# A minibinder against CopR

The target is the transcriptional activator protein CopR from Burkholderiales, possibly a single domain of it: MHILLAEDDPALAESTARALRSQGWVVDHTPRGEPVPTSVKTDPYDLLILDIGLIGIDGFETLRRVREQGSTLPVLMLTARDAIEDRVHGLEMGADDYLVKRSRWPS

The starting design is a minibinder of 87 residues: QKIIYLKLFPKDKGGKEAPIPMEIDDKSVEIDKKNLSELLGDDFDEDDFELDIDPENESFEEIYLKAIIFMVKFVETYKKYLKKLKQ

The binder's first strand pairs backbone to backbone with the target's strand at Val75 and Met77. Its second helix lies across the target's Leu12, Ser15, Thr16 and Ala19 and continues toward Trp25, Leu47 and Asp46. All structures and binding effects described here are computational predictions, not measurements. Mutations are always in the binder, and each step is compared with the best design so far.

## The first strand and the second helix

Step 1. Swapping isoleucine 3 to phenylalanine is predicted to leave an equally good binder. Ile3 rests against the target's Arg81, whereas the ring only grazes Ala80. The side-chain contact with Arg81 appears dispensable, and isoleucine stays.

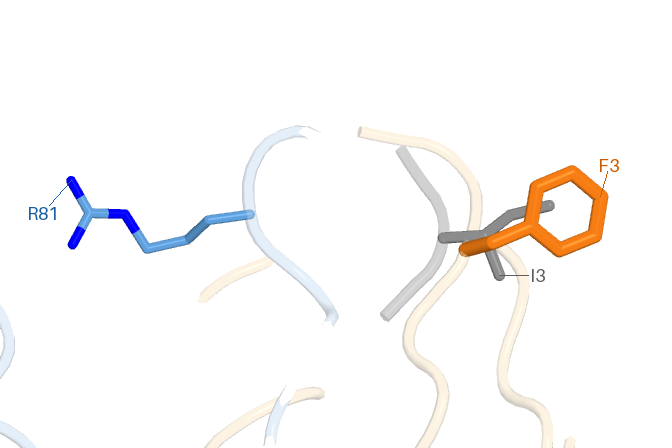
Isoleucine 3 to phenylalanine beside the target's Arg81, with the old side chain gray, the new one orange and target residues blue. The close-ups each come from a single predicted structure, whose polar contacts are dashed; the text follows the consensus of the predictions, so the two can differ.

Step 2. Between the best design so far and a variant with lysine 7 to methionine and valine 72 to alanine, the predictions favor the variant. Position 7 keeps its backbone hydrogen bond to the target's Met77 while shedding a charge. Val72 touches the target's Met1, Ile3, Trp25 and Leu47; alanine keeps only Trp25. The binder resettles, its Ile69 trading the target's Trp25 for Leu20 and its Lys73 hydrogen bonding to Gln23. A smaller residue may let the helix sit better, but neither mutation is isolated. Both are carried forward.

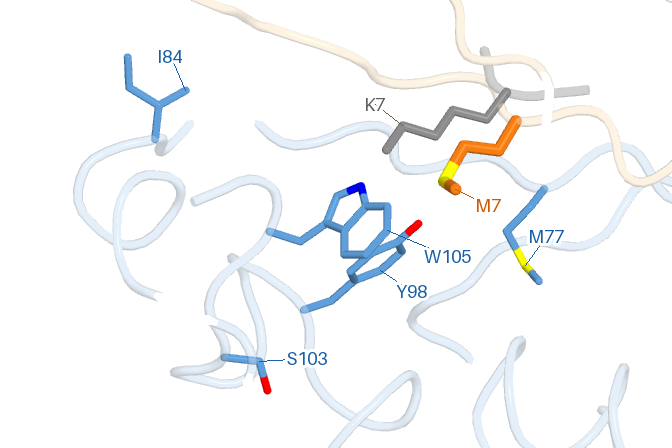
Lysine 7 to methionine, with the target's Met77, Ile84, Tyr98 and Trp105.

Step 3. Binding after leucine 65 to isoleucine, alanine 72 to valine and valine 75 to phenylalanine is predicted to be weaker. Ile65 loses the target's Ala19, Val72 regains Leu47, and Phe75 adds Met1 and Asp46. The binder moves, breaking the salt bridge from its Glu17 to the target's Arg67. Extra bulk may push the helix out of place, though the three effects cannot be separated. None is kept.

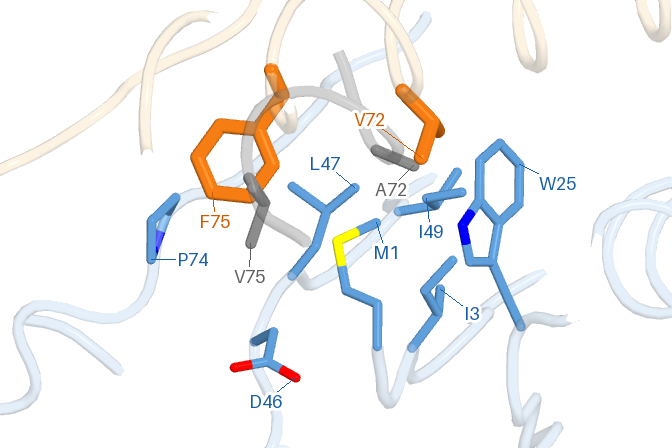
Alanine 72 to valine and valine 75 to phenylalanine, with the target's Met1, Trp25, Asp46, Leu47 and Pro74.

Step 4. With proline 10 to valine, the modelled complex is tighter. Proline only brushes the target's Thr72 and Pro74, while valine sits firmly against Pro74. Valine also suits an extended strand better than proline, which may contribute. It is carried forward.

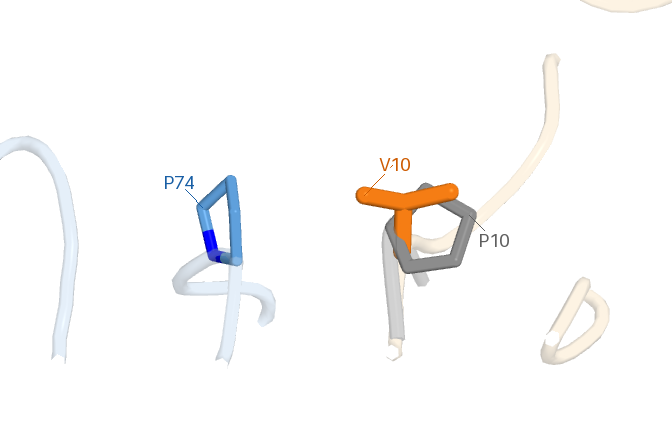
Proline 10 to valine beside the target's Pro74.

## The helix at the target's Ser15 and Thr16

Step 5. Changing leucine 65 to asparagine does not alter predicted affinity appreciably. Leucine lies against the target's Ser15, Thr16 and Ala19. Asparagine hydrogen bonds to the first two and still reaches Ala19, so this partly polar patch seems to accept either chemistry. Leucine stays.

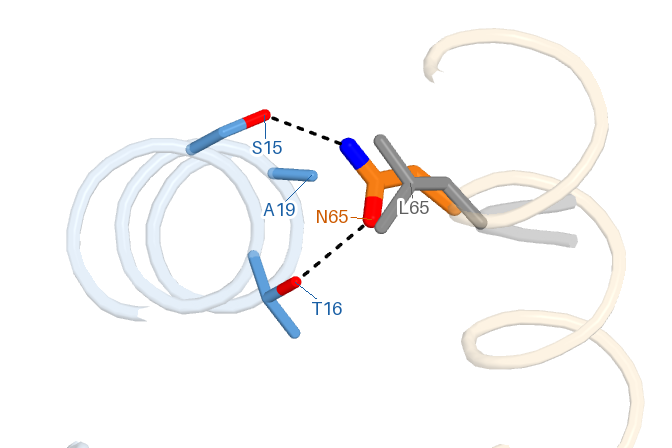
Leucine 65 to asparagine, with the target's Ser15, Thr16 and Ala19.

Step 6. Swapping glutamine 1 to asparagine along with leucine 65 to asparagine is expected to leave binding about level. Position 1 has no lasting contact with either residue, and Asn65 makes the same hydrogen bonds as in step 5. Neither is adopted.

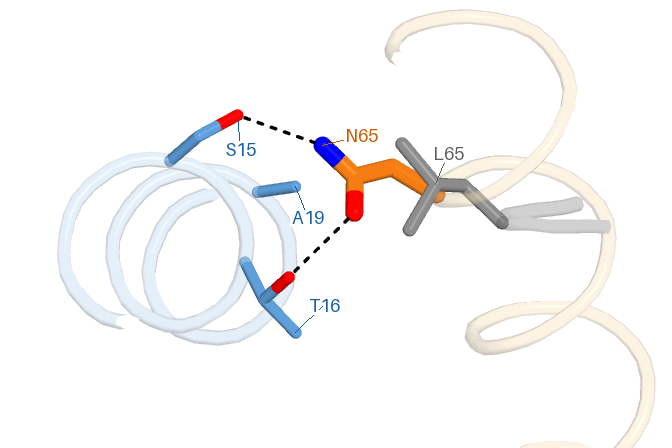
Leucine 65 to asparagine in the double mutant, with the target's Ser15, Thr16 and Ala19.

## The second and third strands

Step 7. Of the best design so far and the proline 19 to leucine variant, the better predicted binder is the variant. Proline makes no regular contact, and leucine only skims the target's Leu99 and Val100. That hardly explains the gain; removing proline may instead help the binder's second strand. Leucine is carried forward.

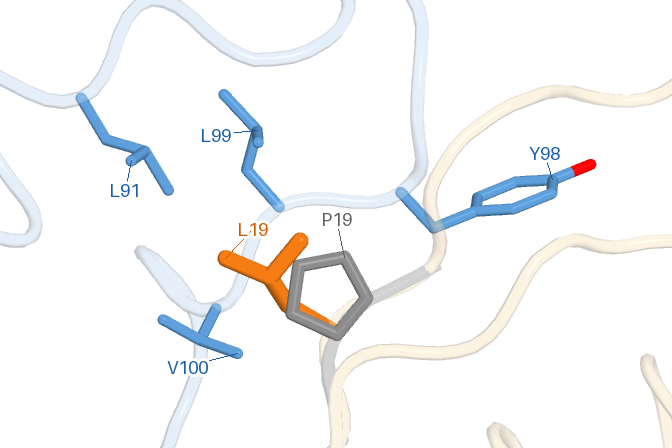
Proline 19 to leucine, with the old binder laid onto the new pose, near the target's Leu91, Tyr98, Leu99 and Val100.

Step 8. After glutamate 23 to threonine, aspartate 25 to glutamate and glutamate 30 to tyrosine, computed binding is stronger. Position 23 gives up the target's Pro106, position 25 stays clear, and Tyr30 just reaches Arg104. The binder repositions, bringing its Met7 side chain against the target's Met77. That hydrophobic contact may help, but no single mutation can be credited. All three are carried forward.

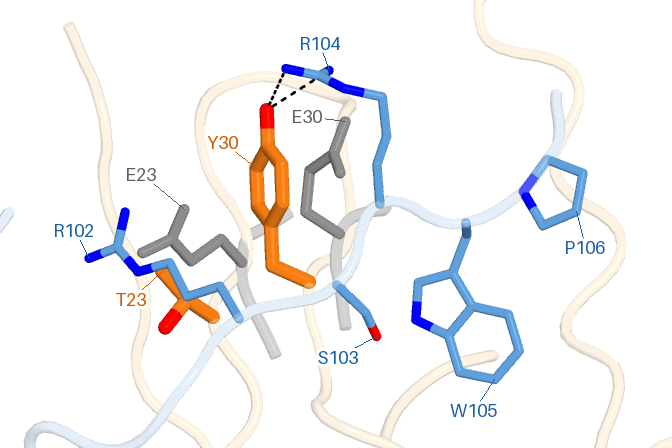
Glutamate 30 to tyrosine and glutamate 23 to threonine, with the target's Arg102, Arg104, Trp105 and Pro106.

## The central contacts and their surroundings

Step 9. With phenylalanine 9 to valine, aspartate 32 to threonine and leucine 51 to valine, the predicted complex is far less tight. Phe9 lies against the target's Leu63 and Met77 and makes backbone hydrogen bonds to Val75 and Arg67. Valine holds none of these, and the binder is displaced. Position 32 loses only a faint contact with the target's Arg102, and position 51 has none to lose. The missing ring is the likeliest cause, though it is not isolated. The set is dropped.

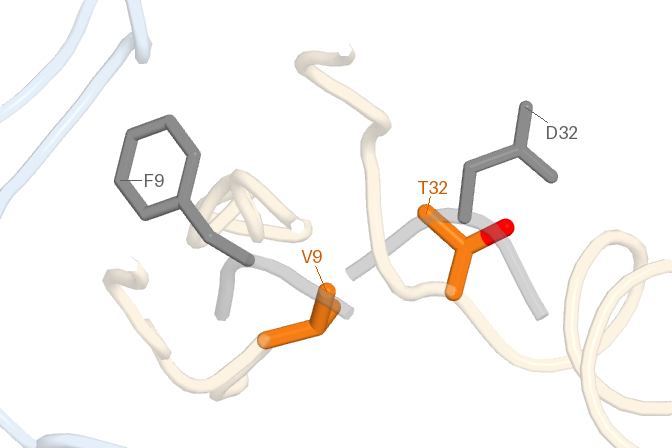
Phenylalanine 9 to valine and aspartate 32 to threonine, with the old binder laid onto the new pose and no target residue near enough to draw.

Step 10. Together, glutamine 1 to asparagine, threonine 23 to isoleucine and tyrosine 64 to arginine leave predicted affinity about unchanged. Tyr64 contacts the target's Leu12 and Leu78 and hydrogen bonds to the Thr79 backbone; arginine bonds to Thr16 instead. Ile23 meets the target's Arg102, and position 1 remains free. Gains and losses may cancel, and none of the three is kept.

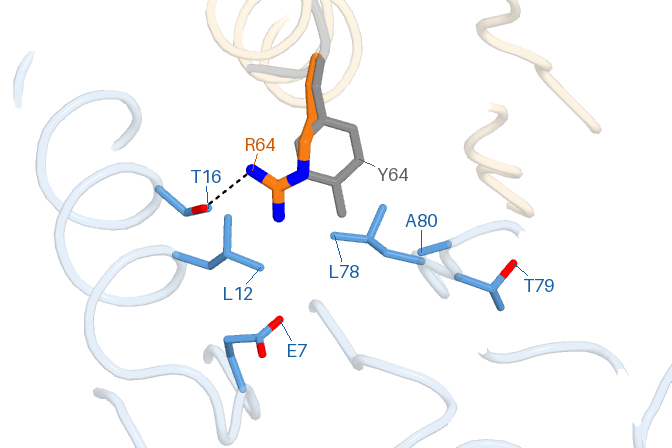
Tyrosine 64 to arginine, with the target's Leu12, Thr16, Leu78 and Thr79.

Step 11. Swapping lysine 2 to phenylalanine, isoleucine 3 to valine and tyrosine 64 to leucine should, by prediction, give an equally good binder. Position 2 loses its salt bridge to the target's Asp82, and Leu64 retains only a light touch on Leu12. Val3 gains backbone pairing and side-chain contact with the target's Arg81, which may compensate. The best design so far stands.

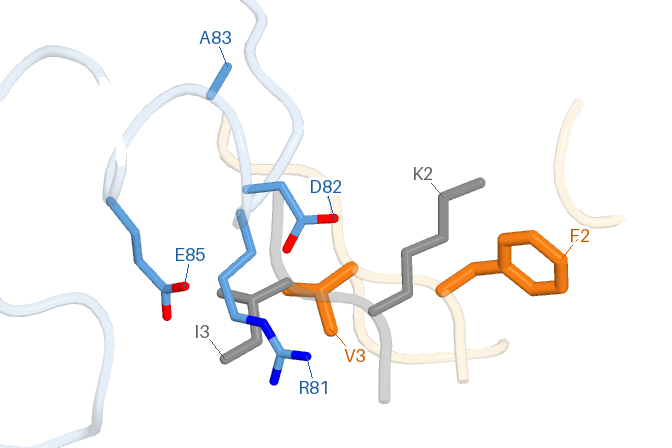
Isoleucine 3 to valine and lysine 2 to phenylalanine, with the target's Arg81, Asp82, Ala83 and Glu85.

Step 12. Between the best design so far and the valine 29 to lysine variant, the predictions favor the existing design. Neither residue holds onto the target, so direct contacts do not explain the loss. The binder does move, and a charge here may disturb its own packing. Valine stays.

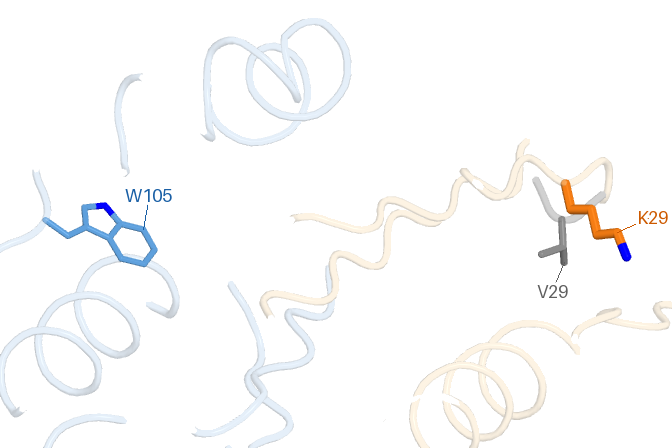
Valine 29 to lysine, with the target's Trp105.

Step 13. Binding after glutamine 1 to asparagine alone is predicted to be about the same. Neither amide engages the target from this terminal position, and glutamine stays.

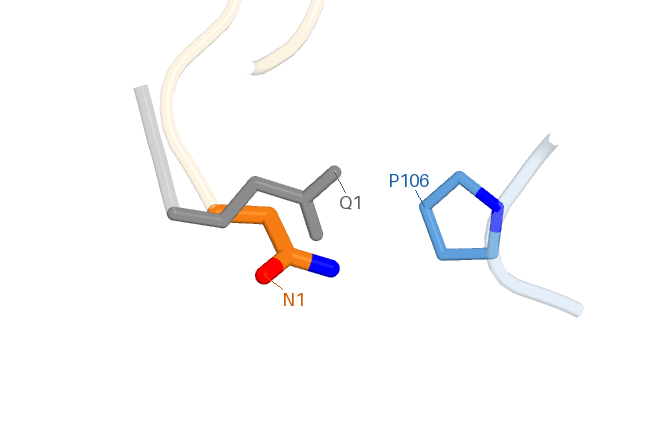
Glutamine 1 to asparagine, with the old binder laid onto the new pose, and the target's Pro106.

## The paired strand and its neighbors

Step 14. With lysine 11 to phenylalanine, the modelled complex is about as tight as before. Lysine touches the target's Thr72 but puts a positive charge near Arg67. Phenylalanine removes that charge and lies against both, while the binder's Phe9 loses its backbone hydrogen bond to Arg67. These effects may offset each other, and the mutation is not adopted.

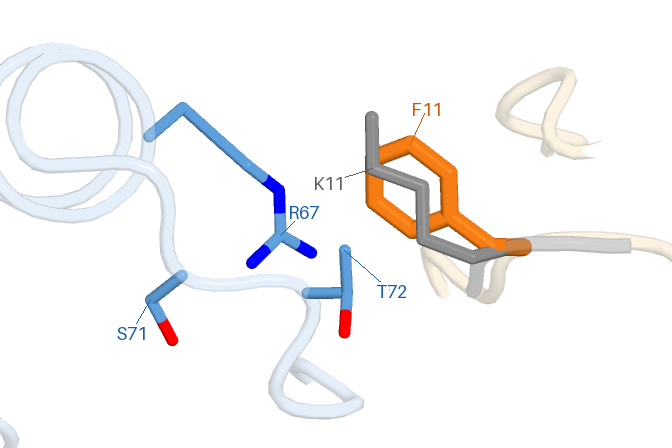
Lysine 11 to phenylalanine, with the target's Arg67, Ser71 and Thr72.

Step 15. Changing leucine 19 to glutamine has little effect on predicted affinity. Leucine has no persistent contact by this stage, and glutamine only grazes the target's Glu92. This suggests that the gain in step 7 owes more to losing proline than to adding a hydrophobic group. Leucine stays.

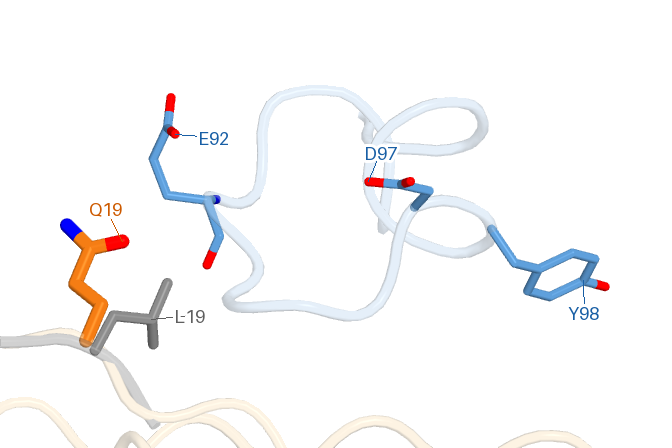
Leucine 19 to glutamine, with the target's Glu92, Asp97 and Tyr98.

Step 16. Swapping leucine 8 to phenylalanine is predicted to leave a much weaker binder. Leucine meets the target's Leu76, and the ring also reaches Pro74 and Val75. The added contacts do not account for the loss; the ring may be too bulky beside the paired strands. Leucine stays.

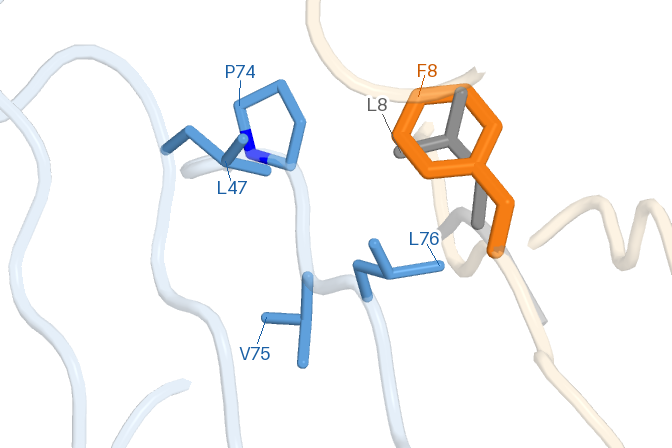
Leucine 8 to phenylalanine, with the target's Leu47, Pro74, Val75 and Leu76.

Step 17. Of the best design so far and a variant with tyrosine 5 to arginine and tyrosine 81 to lysine, the variant is the weaker predicted binder. Tyr5 covers the target's hydrophobic Ile84 and Val88. Arginine exchanges these for backbone hydrogen bonding with Thr79, and the binder's Met7 side chain slips off the target's Met77. Lost hydrophobic contact is a plausible cause, although position 81, away from the target, could matter to the fold. Both are dropped.

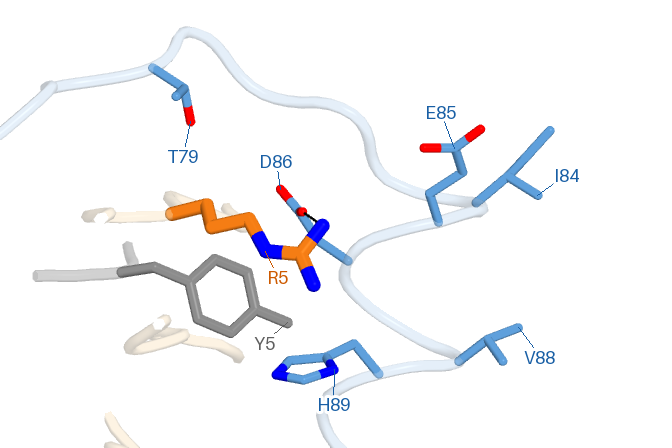
Tyrosine 5 to arginine, with the target's Thr79, Ile84 and Val88.

Step 18. After phenylalanine 9 to leucine, proline 21 to alanine and glutamate 76 to aspartate, computed binding is far weaker. Leu9 keeps the backbone pairing with the target's Val75 but loses Leu63, Met77 and Arg67. Ala21 brushes the target's Leu91, and the shorter Asp76 retains Met1 but no longer hydrogen bonds to Trp25. As in step 9, the missing ring is suspect without being isolated. None is kept.

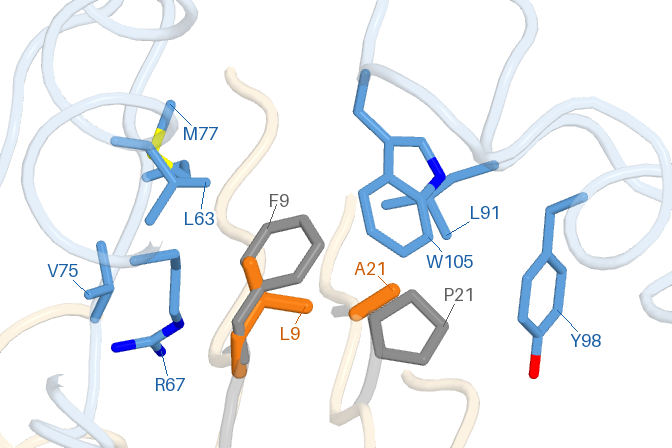
Phenylalanine 9 to leucine and proline 21 to alanine, with the target's Leu63, Arg67, Val75, Met77 and Leu91.

Step 19. With lysine 11 to phenylalanine, tyrosine 64 to arginine and leucine 65 to asparagine, the predicted complex is tighter. Phe11 again lies against the target's Arg67 and Thr72. Arg64 touches Leu12 and hydrogen bonds to Thr16, while Asn65 bonds to Ser15 and touches Ala19. The binder adjusts, and its Ile3 gains backbone pairing with the target's Arg81. Each mutation appears in an earlier neutral step, so the benefit seems to lie in the combination, perhaps because Arg64 and Asn65 divide the target's hydroxyl groups between them. All three are kept.

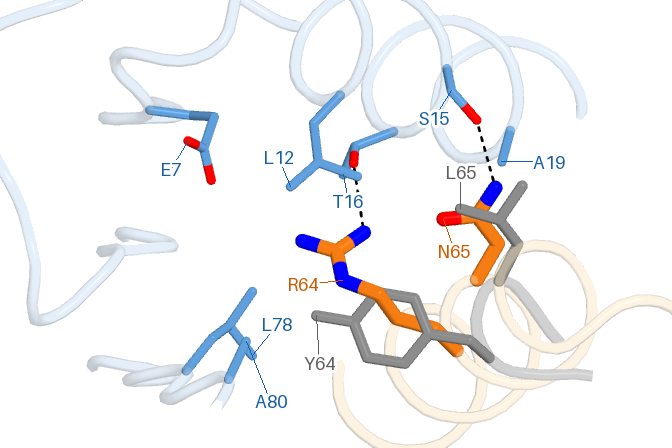
Tyrosine 64 to arginine and leucine 65 to asparagine, with the target's Leu12, Ser15, Thr16 and Ala19.

## What the target wants

The best design overall comes from step 19, with a confidently modelled interface and far better predicted binding than the start: QKIIYLMLFVFDKGGKEALIPMTIEDKSVYIDKKNLSELLGDDFDEDDFELDIDPENESFEEIRNKAIIFMAKFVETYKKYLKKLKQ

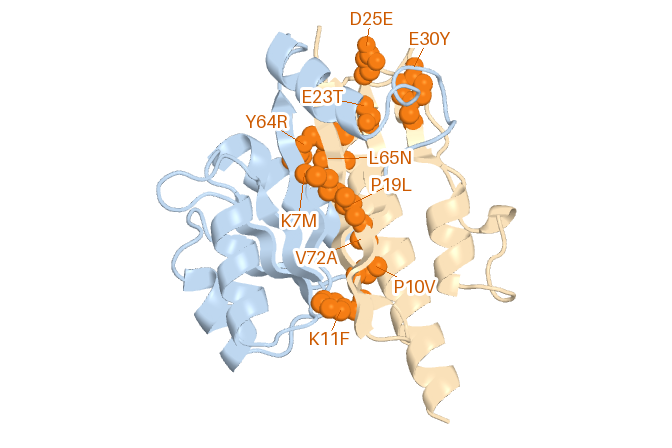
The final complex, with the target pale blue, the binder pale orange and side chains that differ from the start as orange spheres.

The predictions favor a largely hydrophobic strand whose positions 3, 5, 7 and 9 pair with the target's backbone at Arg81, Thr79, Met77 and Val75. The binder's Phe9 appears central, lying on the target's Leu63 and Met77, with Met7 alongside on Phe60 and Met77. Tyrosine suits position 5, leucine suits position 8 against the target's Leu76, and valine suits position 10 against Pro74.

On the helix, the predictions favor hydrogen-bonding side chains at 64 and 65, facing the target's Thr16 and Ser15, when combined with Phe11 beside the target's Arg67. The binder's Ile68, Ile69 and Met71 supply hydrophobic contact, and small residues at 72 and 75 fit near the target's Trp25 and Pro74. The binder's Glu76 hydrogen bonds to that tryptophan, while its Glu17 and Lys79 form salt bridges with the target's Arg67 and Asp46.

The predictions argue against proline at binder positions 10 and 19, phenylalanine at 8 and lysine at 29. With less certainty, because these mutations come in groups, they also argue against smaller residues at 9, arginine at 5 and added bulk at 72 and 75.